User: The target is a BON domain-containing protein from Planctomycetaceae.

Target sequence: MKLQNKPRIPLHSHSDLQLTSQIRRRLQSTGYAGLTSIWIEVHSGEVFLEGTVDSYFLKQMAQVRVLAMSDVRKVYNTIIVSSPGPCPK

Starting nanobody: QVQLVESGGGLVQAGGSLRLSCAASGITSSIYRYGWYRQAPGKERELVAGINVLDGEIYYADSVKGRFTISRDNAKNTVYLQMNSLKPEDTAVYYCAAKSYSDFLRFYWGQGTQVTVSS

Here is the predicted structure of the unmutated complex.
Amino acid sequence: MKLQNKPRIPLHSHSDLQLTSQIRRRLQSTGYAGLTSIWIEVHSGEVFLEGTVDSYFLKQMAQVRVLAMSDVRKVYNTIIVSSPGPCPK
Amino acid sequence: QVQLVESGGGLVQAGGSLRLSCAASGITSSIYRYGWYRQAPGKERELVAGINVLDGEIYYADSVKGRFTISRDNAKNTVYLQMNSLKPEDTAVYYCAAKSYSDFLRFYWGQGTQVTVSS
Repeated sequence: MKLQNKPRIPLHSHSDLQLTSQIRRRLQSTGYAGLTSIWIEVHSGEVFLEGTVDSYFLKQMAQVRVLAMSDVRKVYNTIIVSSPGPCPK
Repeated sequence: QVQLVESGGGLVQAGGSLRLSCAASGITSSIYRYGWYRQAPGKERELVAGINVLDGEIYYADSVKGRFTISRDNAKNTVYLQMNSLKPEDTAVYYCAAKSYSDFLRFYWGQGTQVTVSS
């Protein structure tokens, strides 16, 4: 009988956890407080960014800074911009 | 594969509290992440709170930090959102979501529960 105890396959490998920490540090180093409170998830070099920031500049900055990292293959940026720029409310 | 059912929504006065529950059923052993999302009319659905069940990492949106608490009961496959000090701007449909490592690109979503905070 083949192995019956399925190991719990962690979504985050050791390299994914290292990359997550590097991304967090990289975003913190920008000096923008809004970039320190987004959720970062990494799977095999693909990065998922979620959360809310108060400008499109911050959303774009997060994507650009993360995509520039050598171990990042792709960024899924689902950060929401909550600031009500020129939109009427 | 995975089904999520939210409960606990309702009408509450500003300053009040509500506790949302999300019961997961189906193939739940591969779920690695739960999230609470909310969507107000005319706005995009946003992540409010999240928990990674493999390492315990927790996320809160800045707008709810200190007021909302996400927690989990492994034995019941249930995730909670305790919402305190509610404000009218918290009014939205709240959705539970889960992500499974057997389907990395798909979220499983509940049907949503309405929370209305009157001033």

All structures and mutation effects here come from computational predictions, not measurements. What happens with L to V at position 54 of the nanobody?

Model: The mutation is predicted to be neutral, so the starting design remains the current lead. In CDR2, L54 only grazes the target's L11, while the shorter valine rests against P7 and I9 of the same target loop. One modest nonpolar contact seems to substitute for another.

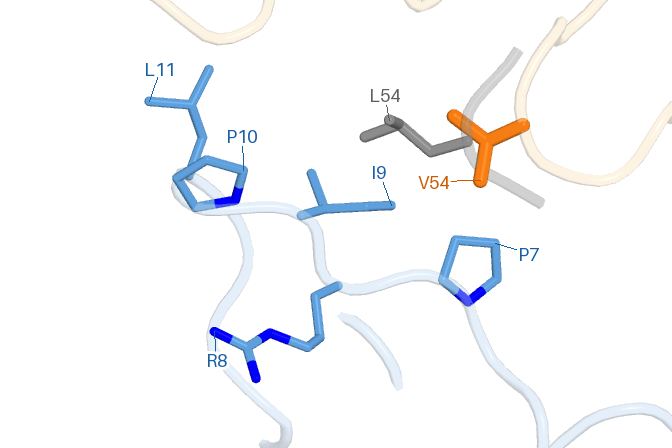
L to V at position 54, with the old side chain gray, the new one orange and target residues P7 through L11 blue. Each close-up shows one of several predicted models, with close polar atoms joined by dashes; a bond that most other predictions lack is treated as absent in the text.

User: What about R to A at position 33 with L to T at position 105?

Model: This variant is predicted to bind worse. In the current lead, R33 of CDR1 lies against the target's W39 and forms salt bridges with its E41 and E50, while L105 of CDR3 contacts the target's F48. Alanine removes the charge and threonine offers less hydrophobic surface, but the variant cannot be placed reliably, and neither mutation can be blamed alone.

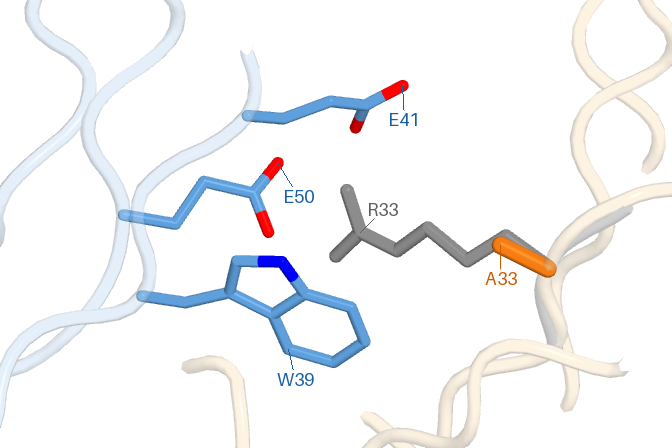
R to A at position 33, overlaid on the current lead's pose near target W39, E41 and E50.

User: And R to L at position 33 by itself?

Model: That is expected to reduce affinity. No dependable binding arrangement emerges. Leucine could in principle cover the target's W39, but it cannot pair with the two glutamates, which suggests that hydrophobic bulk is not enough here.

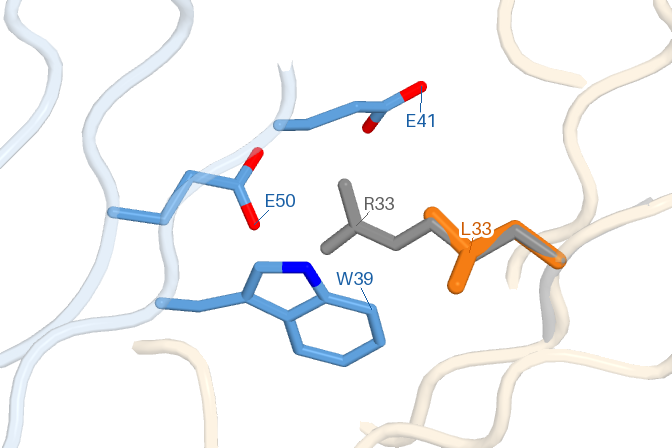
R to L at position 33, superimposed on the current lead's pose beside target W39, E41 and E50.

User: How does Y to L at position 32 fare?

Model: It is predicted to be deleterious. This CDR1 tyrosine sits against the target's E41 and hydrogen bonds to it. The variant's placement is uncertain, but leucine has neither a hydroxyl nor a flat ring, so it is probably a poorer neighbor for that carboxylate.

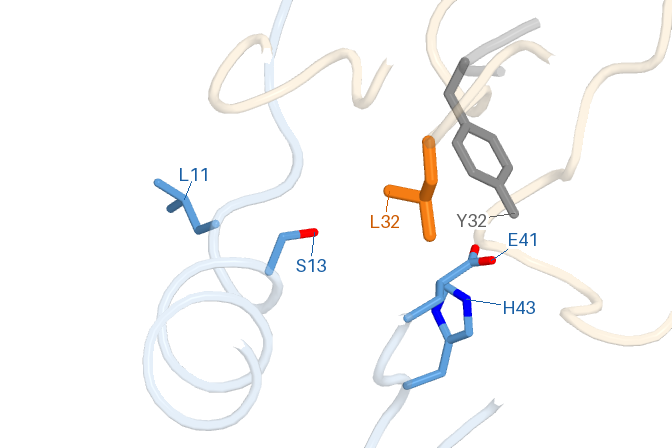
Y to L at position 32, with target L11, S13, E41 and H43.

User: What comes of R to E at position 33 plus L to H at position 105?

Model: Weaker binding is predicted, with no trustworthy model of the complex. Glutamate would bring a negative charge toward the target's E41 and E50, and histidine would put a more polar group beside its F48. Repulsion is plausible, although the two effects are not separated.

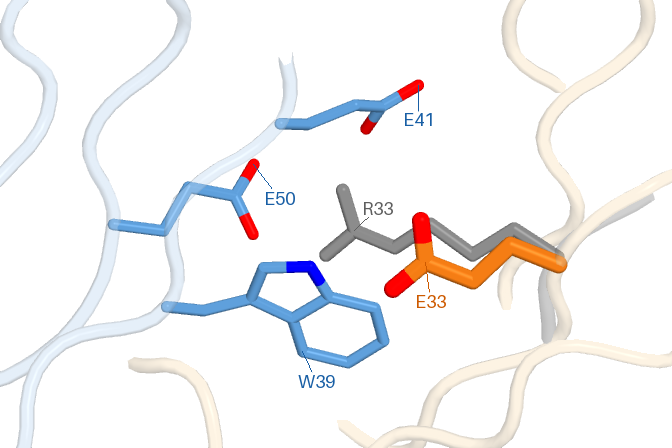
R to E at position 33, placed on the current lead's pose with target W39, E41 and E50.

User: What does F to Q at position 104 do?

Model: It is expected to lower affinity. F104 in CDR3 leans on H43, in a strand of the target. A flexible, polar glutamine may be unable to replace that contact between rings, though the variant's own contacts cannot be read with confidence.

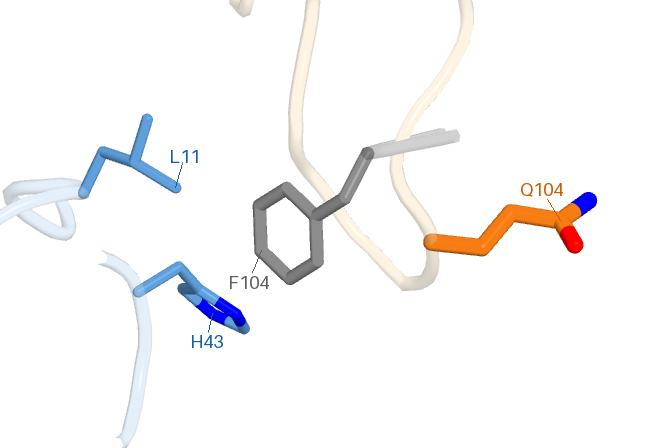
F to Q at position 104, overlaid on the current lead's pose near target L11 and H43.

User: How about E to D at position 57 with F to Y at position 104?

Model: The pair is expected to enhance affinity, and both mutations enter the current lead. In CDR2, D57 keeps the salt bridge that E57 makes to the target's R24, using a shorter side chain. Y104 preserves the ring contact with the target's H43 and also reaches F48. Broader aromatic packing may help, but this variant alone cannot assign the credit.

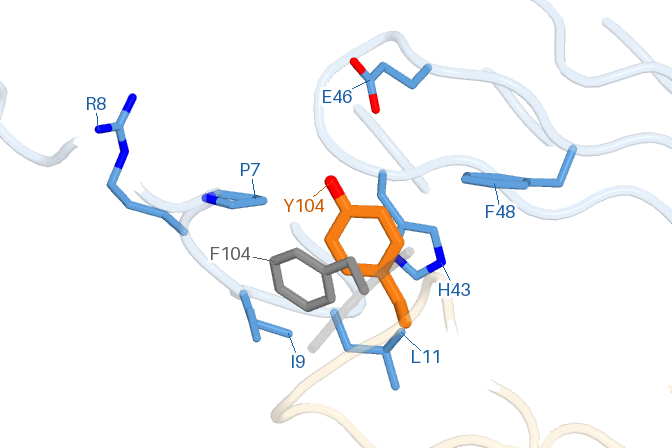
F to Y at position 104, with target residues including H43, E46 and F48.

User: And N to S at position 52 with L to Y at position 54?

Model: Predicted binding is essentially unchanged, so neither is kept. In the current lead's CDR2, N52 rests on the target's W39, and L54 on its L11 and H12. S52 only skims W39, and Y54 brushes the target's P10, H12 and L17. These looser contacts carry no evident cost, so the originals may contribute little, or the mutations may offset each other.

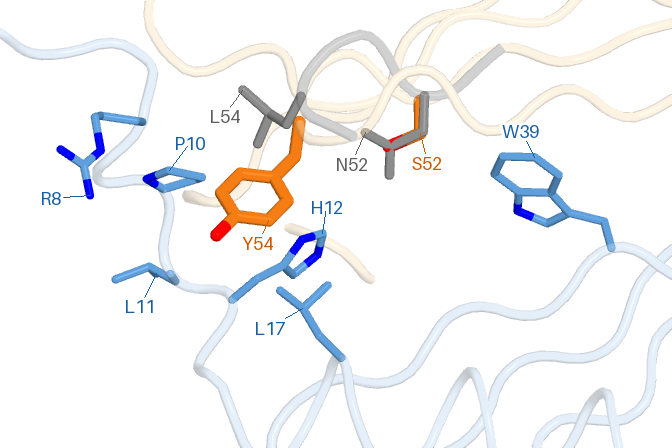
L to Y at position 54 and N to S at position 52, with target residues including P10, H12, L17 and W39.

User: What is the effect of R to I at position 33?

Model: A large loss of affinity is predicted, and the nanobody finds no convincing placement. Isoleucine is uncharged and branches close to the backbone. It probably cannot reproduce arginine's reach across the target's W39, and it cannot form salt bridges to E41 and E50.

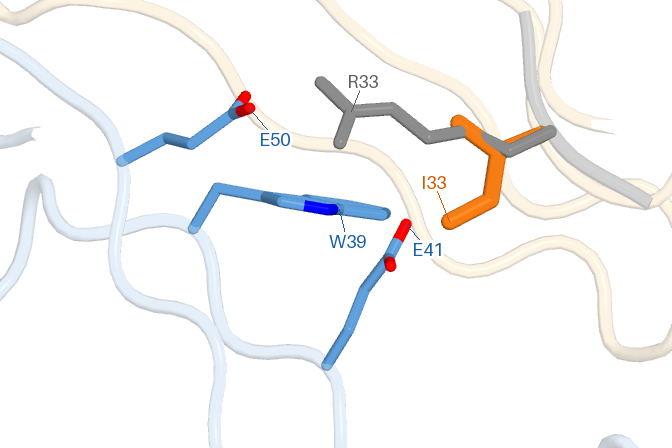
R to I at position 33, set on the current lead's pose beside target W39, E41 and E50.

User: What about Y to F at position 104?

Model: This reversion is predicted to bind far worse. Both rings contact the target's H43 and F48, so the contacts do not explain the size of the drop. Because the nanobody's D57 stays and only a hydroxyl is removed, the comparison points to tyrosine as the source of the earlier pair's gain.

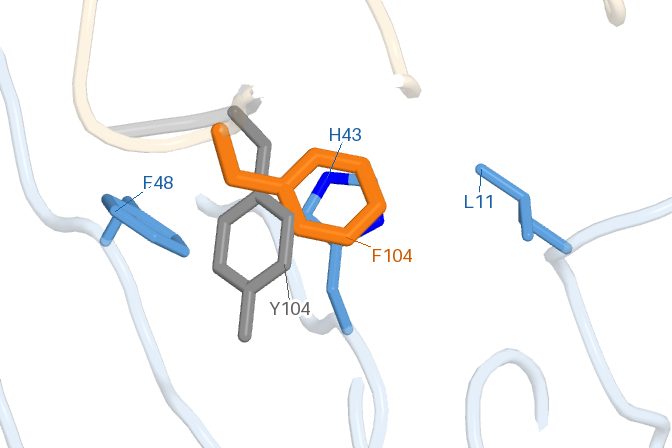
Y to F at position 104, with the current lead overlaid on the variant's pose near target L11, H43 and F48.

User: How do G to Y at position 50 and Y to H at position 104 fare together?

Model: They are predicted to be strongly deleterious. G50 in CDR2 lies just within reach of the target's W39, where a tyrosine might not fit. Histidine at 104 would offer the target's H43 and F48 a smaller, more polar ring. With no reliable structure for the variant, either or both could be responsible.

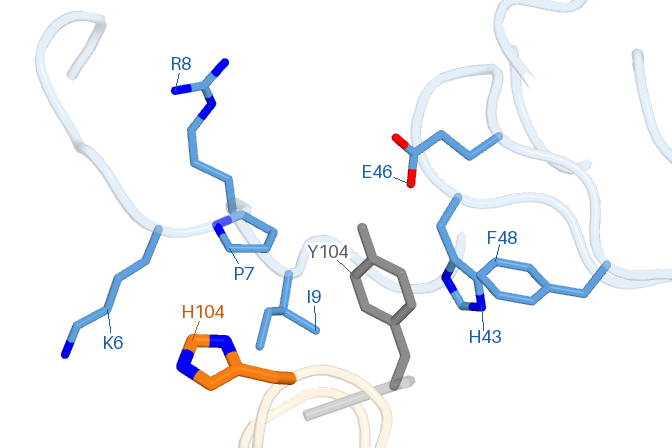
Y to H at position 104, superimposed on the current lead's pose with target residues including H43, E46 and F48.

User: What does L to V at position 54 do in the current lead?

Model: Here it is predicted to be beneficial, and V54 is carried forward. L54 touches the target's L11 and H12, whereas valine has no consistent partner, so the contacts leave the gain unexplained. The same mutation is neutral in the starting design, which suggests that its effect depends on the surrounding sequence.

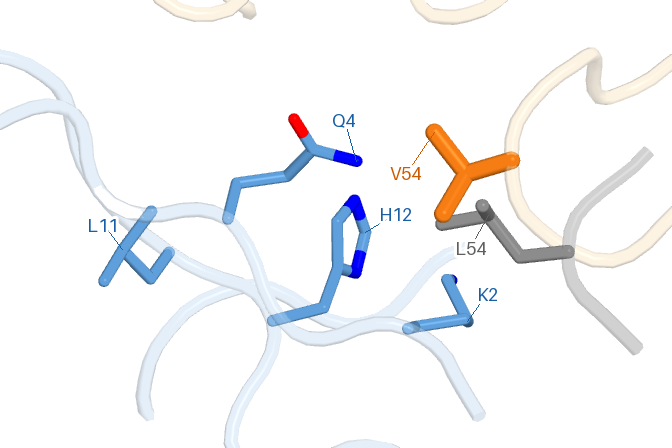
L to V at position 54, with target K2, Q4, L11 and H12.

User: And R to K at position 33 with D to E at position 55?

Model: This combination is expected to reduce affinity. K33 retains arginine's contacts with the target's W39, E41 and E50. In CDR2, D55 grazes the target's L17, while the longer E55 lies against its H12 and hydrogen bonds to it. Elsewhere, nanobody L47 gains contact with target E50, and nanobody D57 a hydrogen bond to W39. However, framework residues E46 and K65 lose hydrogen bonds to the target's T52 and S37, respectively. Those losses may outweigh the gains.

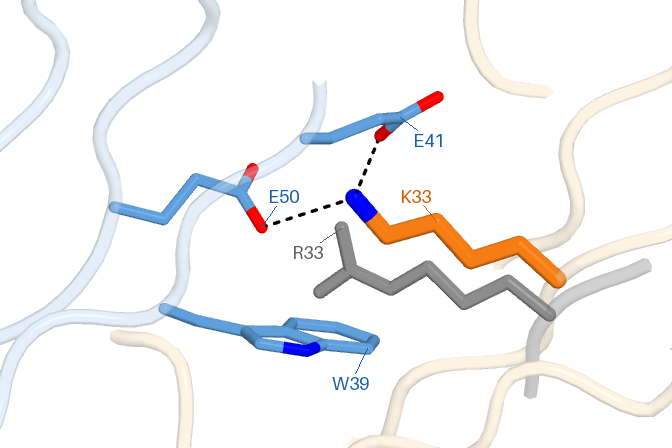
R to K at position 33, with target W39, E41 and E50.

User: What happens with V to I at position 53 and D to T at position 55?

Model: The variant is predicted to bind better and becomes the current lead. Neither residue at 53 makes a lasting target contact. T55 trades aspartate's glancing contact with the target's L17 for packing on H12, while the nanobody's V54 settles against H12 and its D57 against W39. A small, uncharged residue may let CDR2 sit more snugly, but an indirect contribution from I53 is also possible.

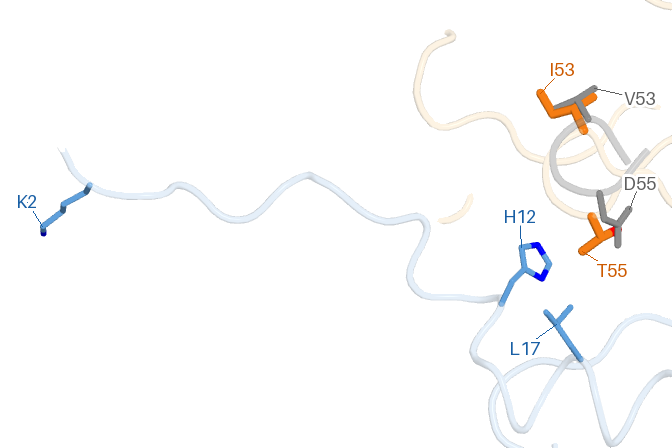
D to T at position 55 and V to I at position 53, with target K2, H12 and L17.

User: What about R to K at position 33 alone?

Model: Affinity is expected to fall. Lysine keeps both salt bridges and the contact with the target's W39, and also packs against E41, while nanobody F107 gains contact with target E50. Yet the nanobody's N52 and D57 come away from W39, and its K65 loses the hydrogen bond to target S37. Charge alone seems insufficient, perhaps because arginine's flat guanidinium group better supports the arrangement around W39.

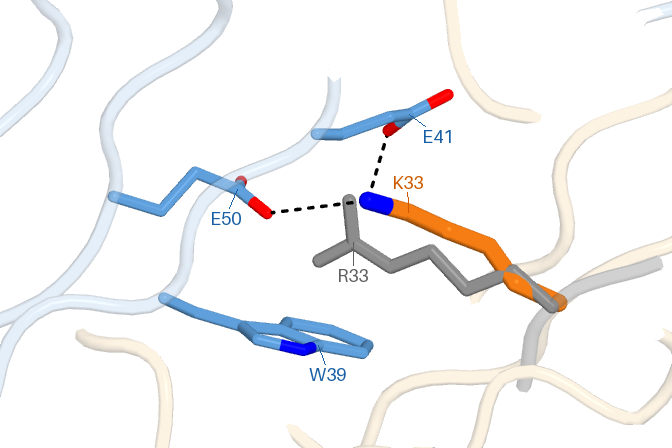
R to K at position 33, beside target W39, E41 and E50.

User: How does G to N at position 50 turn out?

Model: It is predicted to bind much worse. Asparagine presses against the target's W39, which glycine hardly reaches, but framework L47 loses its own contact with W39, and framework K65 its hydrogen bond to target S37. As with tyrosine here, a side chain may take up room the tryptophan needs.

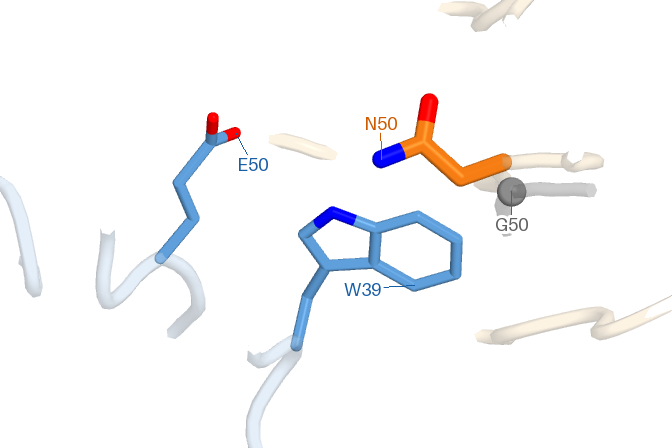
G to N at position 50, with target W39 and E50.

User: And L to P at position 105?

Model: Proline is predicted to be deleterious. In the current lead, L105 spans the target's F48 and Y76, whereas P105 reaches only F48. Covering less of this aromatic patch is a likely cost, and proline may also constrain the CDR3 backbone.

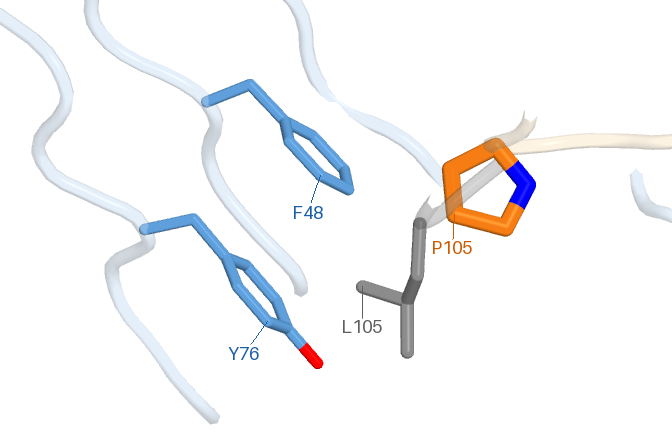
L to P at position 105, with target F48 and Y76.

User: What follows from R to P at position 33 with D to G at position 57?

Model: These are expected to reduce affinity sharply. Both original residues contact the target's W39, and R33 also pairs with its E41 and E50. Proline removes the charge and glycine removes a side chain, and each could disturb its loop. The modelled complex is too uncertain to show what happens, and the two effects remain entangled.

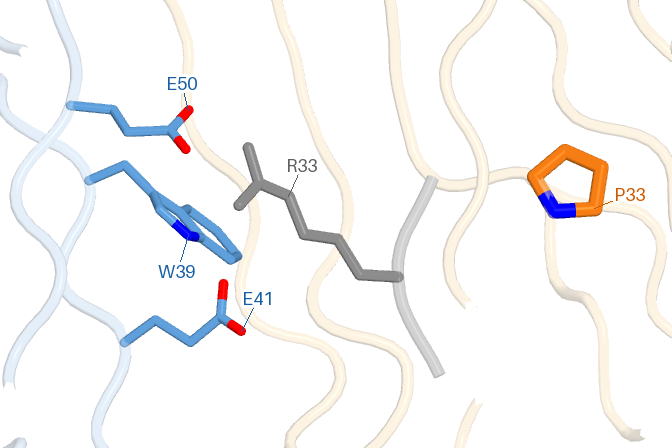
R to P at position 33, overlaid on the current lead's pose near target W39, E41 and E50.

User: What about V to L at position 54 with Y to F at position 104?

Model: Predicted binding is worse, so the current lead stands. L54 contacts the target's L11 in place of the H12 that valine touches. F104 still meets the target's H43 and F48, but lacks the hydrogen bond that Y104 now makes to target E46. That fits the earlier preference for tyrosine, although leucine may share the blame.

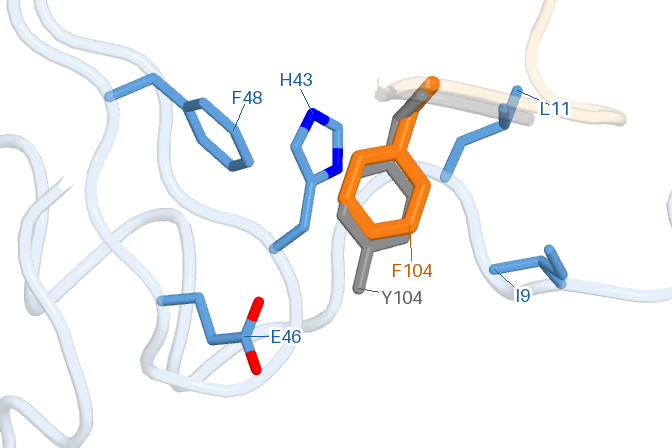
Y to F at position 104, with target I9, L11, H43, E46 and F48.

User: Which design is best overall, and what does this target want from a binder?

Model: The best design carries V to I at position 53, L to V at position 54, D to T at position 55, E to D at position 57 and F to Y at position 104. It is predicted to bind far better than the starting nanobody, with moderate confidence in the modelled interface.

Final sequence: QVQLVESGGGLVQAGGSLRLSCAASGITSSIYRYGWYRQAPGKERELVAGINIVTGDIYYADSVKGRFTISRDNAKNTVYLQMNSLKPEDTAVYYCAAKSYSDYLRFYWGQGTQVTVSS

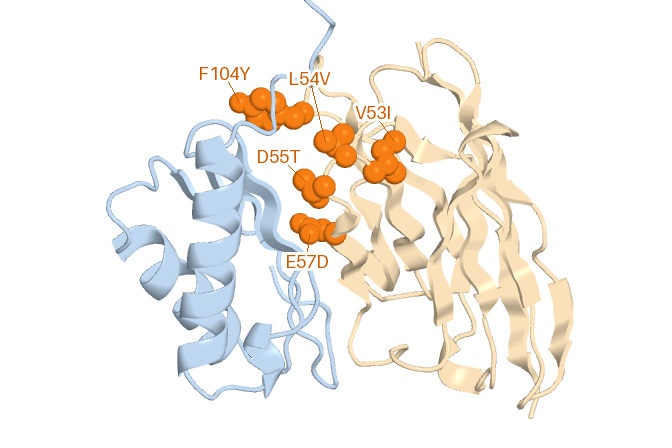
The final complex, with the target pale blue, the nanobody pale orange and side chains that differ from the start as orange spheres.

The predictions favor a binder built around the target's strand residues W39, E41 and E50. Arginine at nanobody position 33 engages all three, and even lysine falls short. Tyrosine is preferred to leucine at 32, where it hydrogen bonds to the target's E41 and H43. Glycine at 50 appears to leave room for W39 among the nanobody's L47, N52, D57 and Y59.

In CDR3, they favor tyrosine at 104, with its ring against the target's H43 and F48 and a hydrogen bond to its E46, and a hydrophobic leucine at 105 across the target's F48 and Y76. In CDR2, compact, uncharged V54 and T55 appear to suit the target's H12, though valine's benefit depends on context and T55 is only assessed together with I53.

The nanobody's K99 also pairs with target E41, its Y37 hydrogen bonds to target E50, and its Y59, D62 and K65 do so to target S37, but no variant tests these positions. The predictions argue against replacing R33, adding bulk at 50, giving up the tyrosines at 32 and 104, or putting proline at 105.